The target is the CRISPR system Cms protein Csm2 from Peptoniphilus indolicus.

Target sequence: MISKLGYVDEAEKIIKNLSERKLLNTNQIRKILSKVSVIYEKAKRKTGNLTEQEKMDLQVLRAHLIYDSGRDEGVRRFVSEAKLVENIKEIGDSREKLLIFCGYMEALVAYHKYYLANKSN

Starting nanobody, numbered sequentially along the chain: EVQLVESGGGLVQAGGFLRLSCELRGSTVEGYGVAWFRQAPGKEREFVAGMSFNTFYAEFVKGRFTISRDNAKSTVYLQMSSLKPEDTAIYFCARANSPFLSMDPEDYDYWGRGTQVTVSS

The predicted pose of the binder on its target:
Amino acid sequence: MISKLGYVDEAEKIIKNLSERKLLNTNQIRKILSKVSVIYEKAKRKTGNLTEQEKMDLQVLRAHLIYDSGRDEGVRRFVSEAKLVENIKEIGDSREKLLIFCGYMEALVAYHKYYLANKSN
Amino acid sequence: EVQLVESGGGLVQAGGFLRLSCELRGSTVEGYGVAWFRQAPGKEREFVAGMSFNTFYAEFVKGRFTISRDNAKSTVYLQMSSLKPEDTAIYFCARANSPFLSMDPEDYDYWGRGTQVTVSS
């Protein structure tokens, strides 16, 4: 089981690697987190298993990630290296796993901005 | 409407301790990214620590600082230990409109006035 500290460190490792390979793409990553933010806000107010609407929203997110990966190499690398499609599939109807996924996405995007800012130094 | 009020700064000898507090008036802490930044004279404002789902720490704190919160008091704390002269700065609390944390000061919508921390050798 990935701990809160474990997946935050993993997120940094992934983004640092992409930065070193010059594969960071700033235009699309904020868009991904924006979609996750909407899913998070709905999910945090509820308990129990995911509703059918919440599961549908996850499948829409998955479809957008796959579509954007086909159109942008930076998005493809980010989605693949972070295993986003796989992680979404593993959520199933678990609210706990959905909230952990949201935290993982937050960490990925936070480090993405951090390494971009430091690159300009 | 939303107002952030920092307190707890002061003068302390190297190796000492301080606890900074940030009270969020007109806002909850839960549901928003809240972070501490600092700015030394002549330098850019830099991320220190933040929390949302996750807690994040800048590398330069190296386990010396701990961020925490009290949701009932709408307050975020920064426990600072093993303080060094290079920690001397104005420390600012900031809240984003997003539930997600960022290490980029431009992503924060509300800022406190800051509290001075001075560490003497």
């Amino acid at each position: 089981m990935i701990s809160k500290l474990g997946y935050v460190d993993e997120a940094e490792k992934i983004i640092k690697n992409l930065s070193e390979r010059k594969l960071l793409n700033t235009n699309q990553i904020r868009k991904i987190l924006s979609k996750v933010s909407v899913i998070y806000e709905k999910a945090k107010r509820k308990t129990g298993n995911l509703t059918e609407q919440e599961k549908m929203d996850l499948q829409v997110l998955r479809a957008h990630l796959i579509y954007d990966s086909g159109r942008d190499e930076g998005v493809r690398r980010f989605v693949s290296e972070a295993k986003l499609v796989e992680n979404i599939k593993e959520i199933g109807d678990s609210r706990e796993k959905l909230l952990i996924f949201c935290g993982y996405m937050e960490a990925l995007v936070a480090y993405h901005k951090y390494y971009l800012a430091n690159k300009s130094n | 409407e939303v107002q952030l009020v920092e307190s707890g700064g002061g003068l302390v000898q190297a190796g000492g301790f301080l606890r900074l507090s940030c009270e969020l008036r007109g806002s909850t802490v839960e549901g928003y990214g809240v972070a501490w930044f600092r700015q030394a004279p002549g330098k850019e404002r830099e991320f220190v620590a933040g929390m949302s789902f996750n807690t994040f720490y800048a590398e330069f704190v190296k386990g010396r600082f701990t961020i925490s919160r009290d949701n009932a008091k709408s307050t975020v704390y920064l426990q600072m230990s093993s303080l060094k002269p290079e920690d001397t700065a104005i420390y600012f609390c900031a809240r984003a409109n997003s539930p997600f944390l960022s290490m980029d000061p431009e992503d924060y919508d509300y800022w406190g006035r800051g509290t001075q921390v001075t560490v003497s050798s």

All structures and outcomes here are computed predictions, and none has been measured in an experiment.

## Mutant 1

The starting nanobody is the first incumbent, the design to beat. What does S52->L in its CDR2 do?

Prediction: Computed binding goes down. Neither version settles into a reliable pose, so no contact explains the cost of replacing a small hydroxyl side chain with a larger hydrophobic one. The incumbent stays.

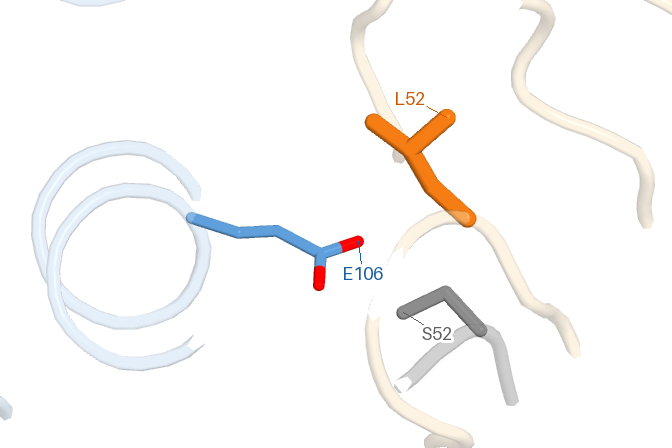
S52->L beside target E106, with the old side chain gray, the new one orange and target residues blue. The close-ups each come from a single predicted structure, whose polar contacts are dashed; only those that persist from model to model count as bonds in the text.

## Mutant 2

How does F100->I in the binder's CDR3 fare?

Prediction: It is predicted to be deleterious. A branched aliphatic group replaces the aromatic ring, but the binding mode remains uncertain and offers no explanation. F100 is kept.

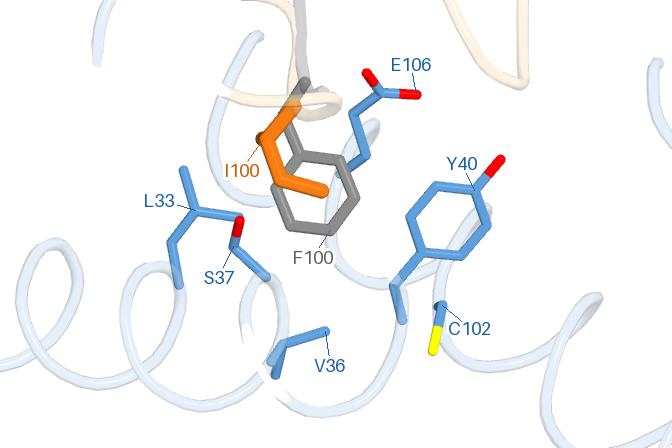
F100->I with target L33, V36, S37, Y40, C102 and E106.

## Mutant 3

What follows from P99->I, also in CDR3?

Prediction: Predicted binding is reduced. Losing proline may loosen the loop, though without a trustworthy pose this is only a guess. P99 stays.

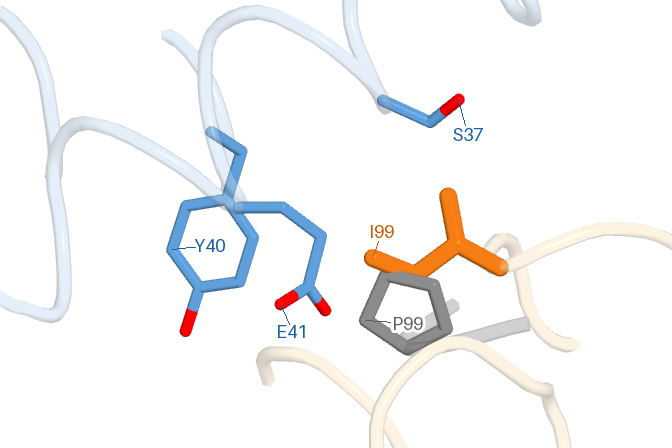
P99->I with target S37, Y40 and E41.

## Mutant 4

What is the effect of N54->W in CDR2?

Prediction: The mutation is predicted to impair binding and is dropped. Tryptophan offers much more hydrophobic surface than asparagine, yet the nanobody still finds no well-defined site.

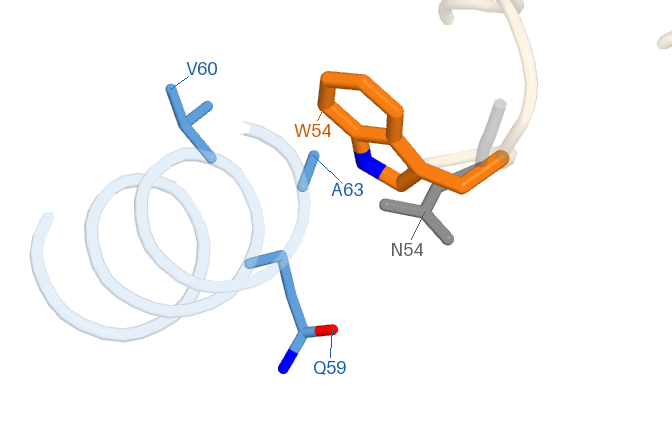
N54->W near target Q59, V60 and A63, with the old binder overlaid on the new pose.

## Mutant 5

How does the CDR2 pair F53->Y + N54->Y compare?

Prediction: Together they are predicted to be harmful. Tyrosines can both pack and hydrogen-bond, but no dependable interface appears, and the two effects cannot be separated. Neither is retained.

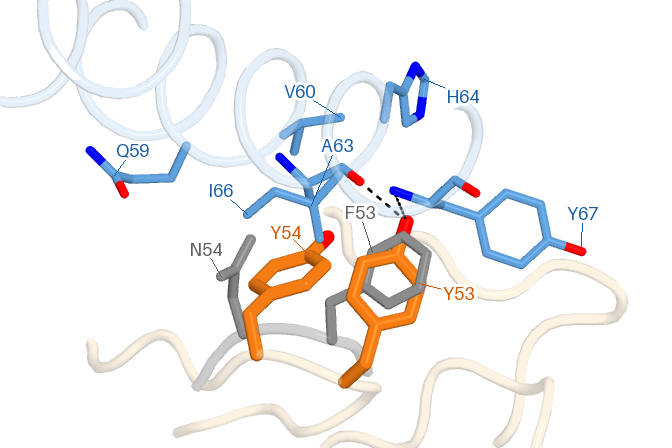
F53->Y + N54->Y near target Q59, V60, A63, H64, I66 and Y67, with the old binder overlaid on the new pose.

## Mutant 6

What happens with N54->S + F100->T, in CDR2 and CDR3?

Prediction: Computed binding falls. Both positions now carry small hydroxyl side chains, and with the pose still unresolved, neither can be singled out as the cause. The starting design remains the incumbent.

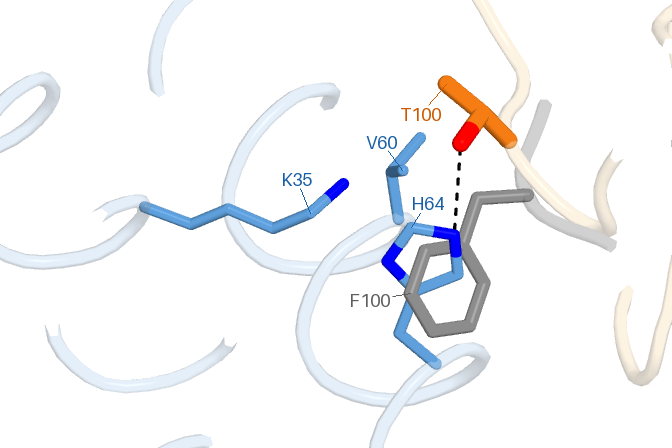
F100->T near target K35, V60 and H64, with the old binder overlaid on the new pose.

## Mutant 7

What does F53->V + M103->F, in CDR2 and CDR3, do?

Prediction: Predicted binding is greatly improved, and a well-defined pose emerges on the target's helices. Binder V53 rests against target Y40, while binder F103 lies on target A110, Y111 and Y114. An aromatic ring plausibly suits that patch of alanine and tyrosines, but this mutant cannot apportion credit between the mutations. Both enter the new incumbent.

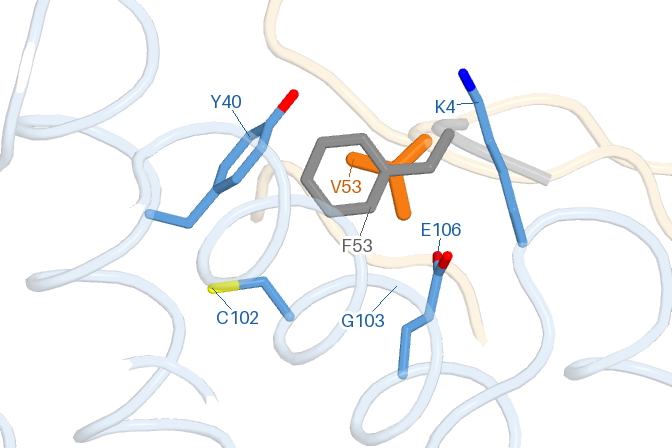
F53->V with target K4, Y40, C102, G103 and E106.

## Mutant 8

On this incumbent, how does S52->V in CDR2 fare?

Prediction: It is predicted to be strongly deleterious. Binder S52 hydrogen-bonds to target E106, and with valine the pose becomes unreliable. Valine cannot make that bond, and its branched side chain may crowd the glutamate. The mutation is discarded.

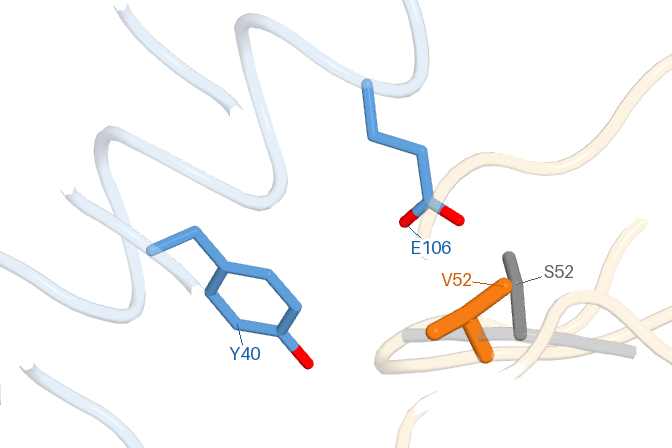
S52->V with target Y40 and E106.

## Mutant 9

What is the result of F100->N in CDR3?

Prediction: Computed binding drops sharply. The ring of binder F100 nestles against target L33, V36, S37, Y40 and E106, whereas the asparagine mutant has no clear pose. A short polar amide is probably a poor cover for this largely hydrophobic surface. F100 stays.

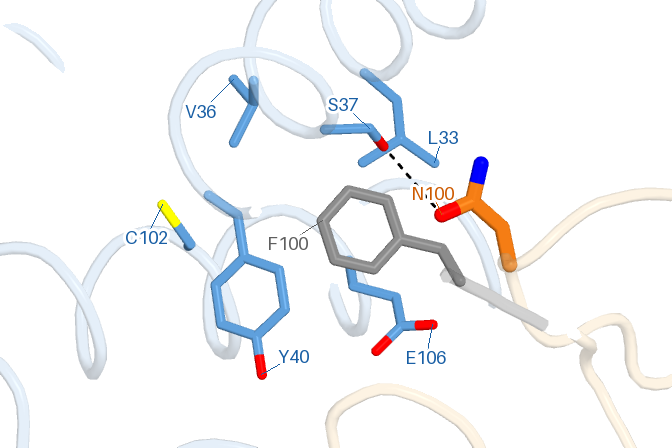
F100->N with target L33, V36, S37, Y40, C102 and E106.

## Mutant 10

How does the binder respond to P99->F in CDR3?

Prediction: Predicted binding is greatly reduced. Binder P99 sits against target S37, Y40 and E41, and the defined pose disappears with phenylalanine. The compact proline may both fit this spot and hold the loop in shape, so a bulkier ring is no substitute. The incumbent stands.

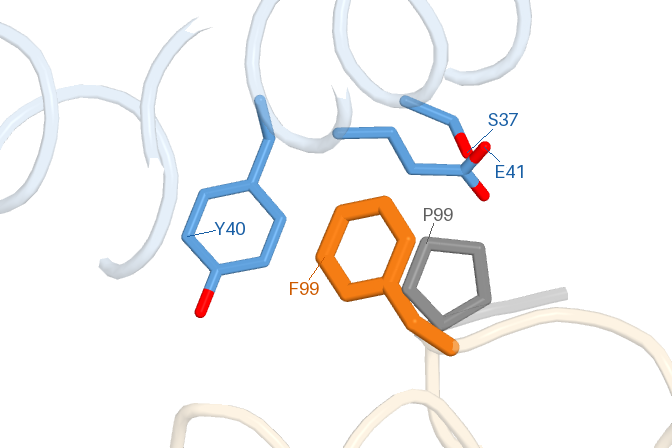
P99->F with target S37, Y40 and E41.

## Mutant 11

What does F100->I in CDR3 do on the current background?

Prediction: It is predicted to be very harmful and is rejected again. The packing of binder F100 around target L33, V36 and Y40 gives way to an uncertain pose. Since isoleucine is also hydrophobic, the site seems to need the reach and flat shape of the ring as well.

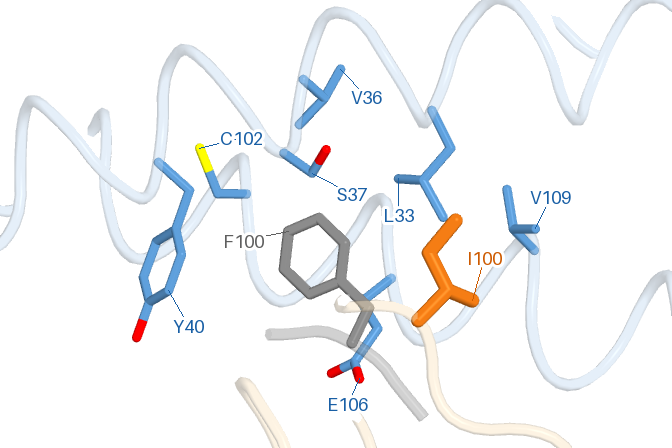
F100->I with target L33, V36, S37, Y40, C102, E106 and V109.

## Mutant 12

What comes of L101->A in CDR3?

Prediction: The mutation is predicted to be highly beneficial. Binder residue 101 hydrogen-bonds to target E106 through its backbone both before and after, so that bond does not need leucine. Elsewhere, binder F56 gains contact with target A110. Trimming the side chain may let the loops settle closer to the helix. A101 joins the incumbent.

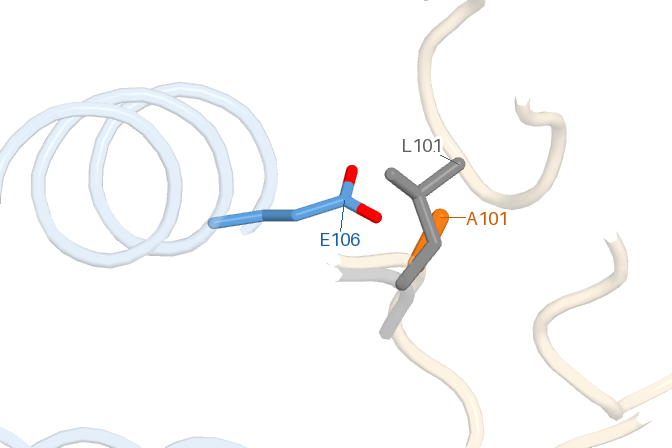
L101->A beside target E106.

## Mutant 13

How does F103->D in CDR3 compare?

Prediction: It is predicted to impair binding severely. Binder F103 covers target A110, Y111 and Y114, and with aspartate the nanobody can no longer be placed reliably. A small charged group likely loses that packing and is costly to bury. F103 is kept.

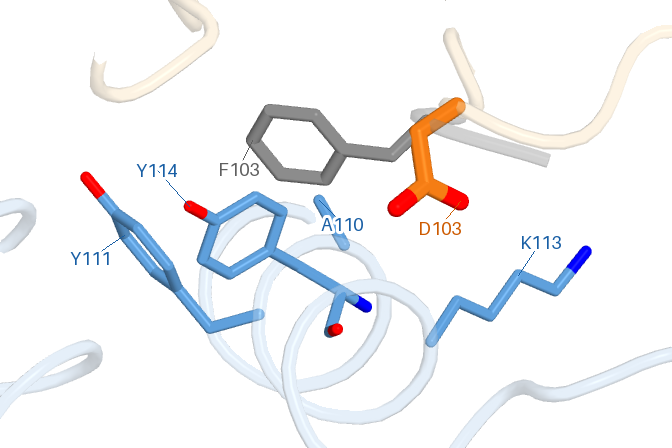
F103->D with target A110, Y111, K113 and Y114.

## Mutant 14

What is the outcome of P99->G in CDR3?

Prediction: Computed binding goes down steeply. Where binder P99 meets target S37, Y40 and E41, glycine only grazes S37 and probably makes the loop more flexible. With larger residues also faring poorly, proline's particular shape appears to matter, and it stays.

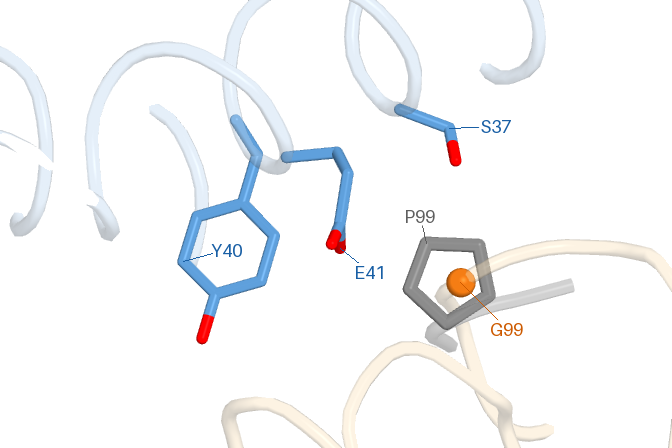
P99->G with target S37, Y40 and E41.

## Mutant 15

What does S52->G in CDR2 do?

Prediction: Predicted binding is improved. Glycine gives up the serine's hydrogen bond and scarcely reaches target E106, but neighboring binder V53 now packs against that glutamate and bonds to it through the backbone. Considering leucine and valine too, space seems more valuable at position 52 than a hydroxyl. G52 is carried forward.

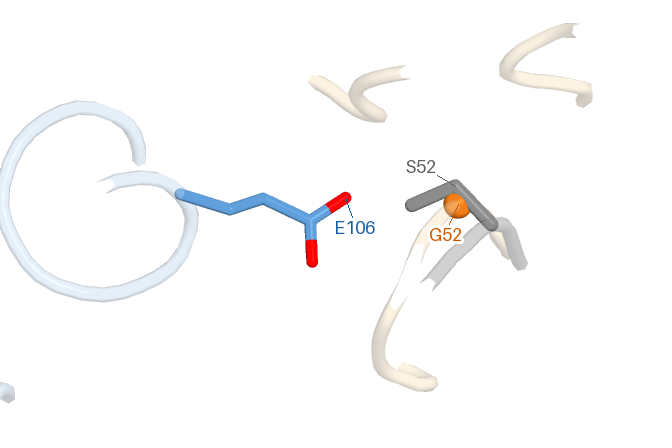
S52->G beside target E106.

## Mutant 16

What happens when V53->F restores the original CDR2 residue?

Prediction: The reversion is predicted to be deleterious. Binder F53 keeps valine's contacts with target Y40, G103 and E106, including the backbone hydrogen bond, and also reaches target C102. However, binder P99 loses target E41, and binder F100 loses target Y40. The larger ring appears to gain its contact at the expense of CDR3. V53 remains.

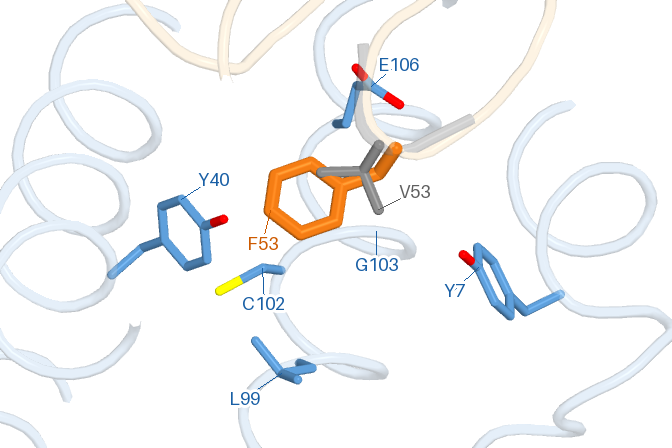
V53->F with target Y7, Y40, L99, C102, G103 and E106.

## Mutant 17

How does F100->Y in CDR3 fare?

Prediction: Predicted binding is much reduced. Binder Y100 still touches target L33, S37 and E106 and adds a hydrogen bond to the S37 backbone, but it loses target V36 and Y40. Accommodating the hydroxyl probably shifts the ring off that hydrophobic surface, a loss the new bond does not repay. The incumbent keeps F100.

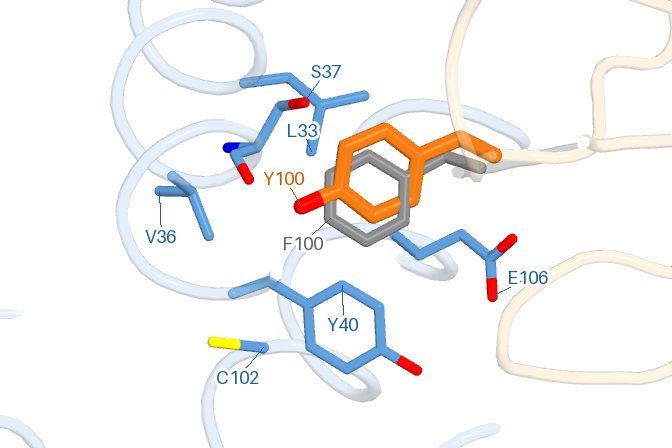
F100->Y with target L33, V36, S37, Y40, C102 and E106.

## The resulting design

The best design overall is mutant 15, which carries S52->G + F53->V + L101->A + M103->F. It has a confidently modelled interface and is predicted to bind far better than the start.

Final sequence: EVQLVESGGGLVQAGGFLRLSCELRGSTVEGYGVAWFRQAPGKEREFVAGMGVNTFYAEFVKGRFTISRDNAKSTVYLQMSSLKPEDTAIYFCARANSPFASFDPEDYDYWGRGTQVTVSS

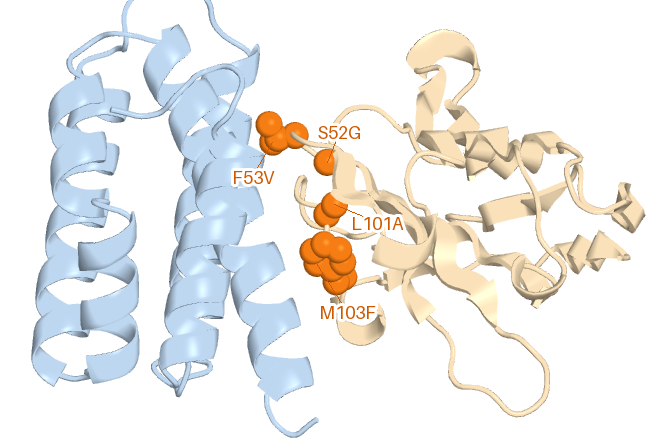
The whole final complex, with the target pale blue, the binder pale orange and the side chains that differ from the start as orange spheres.

## What this target wants

The predictions favor phenylalanines at two CDR3 positions. Binder F100 covers the target surface around L33, V36, S37 and Y40, while binder F103 covers target A110, Y111 and Y114. Proline is preferred at binder position 99, against target S37, Y40 and E41.

Around target E106, the predictions favor small binder residues that let the backbone approach: glycine at 52, valine at 53 and alanine at 101. The backbones of binder V53, N54 and A101 all hydrogen-bond to this glutamate.

Binder N54 also uses its side chain to bond with target Y7, E106 and the G103 backbone, and it packs against target Y7 and V8. Binder F56 lies on target E106, A107, A110 and Y111, and binder D104 and D107 form salt bridges with target K113. These roles suggest a polar group at 54, an aromatic ring at 56 and acids at 104 and 107, although none of them was varied once a defined pose existed.

In the binder, the predictions argue against added bulk at 52, 53 and 101, replacing proline at 99, an acid at 103, and aliphatic or polar substitutes at 100, even one as close as tyrosine.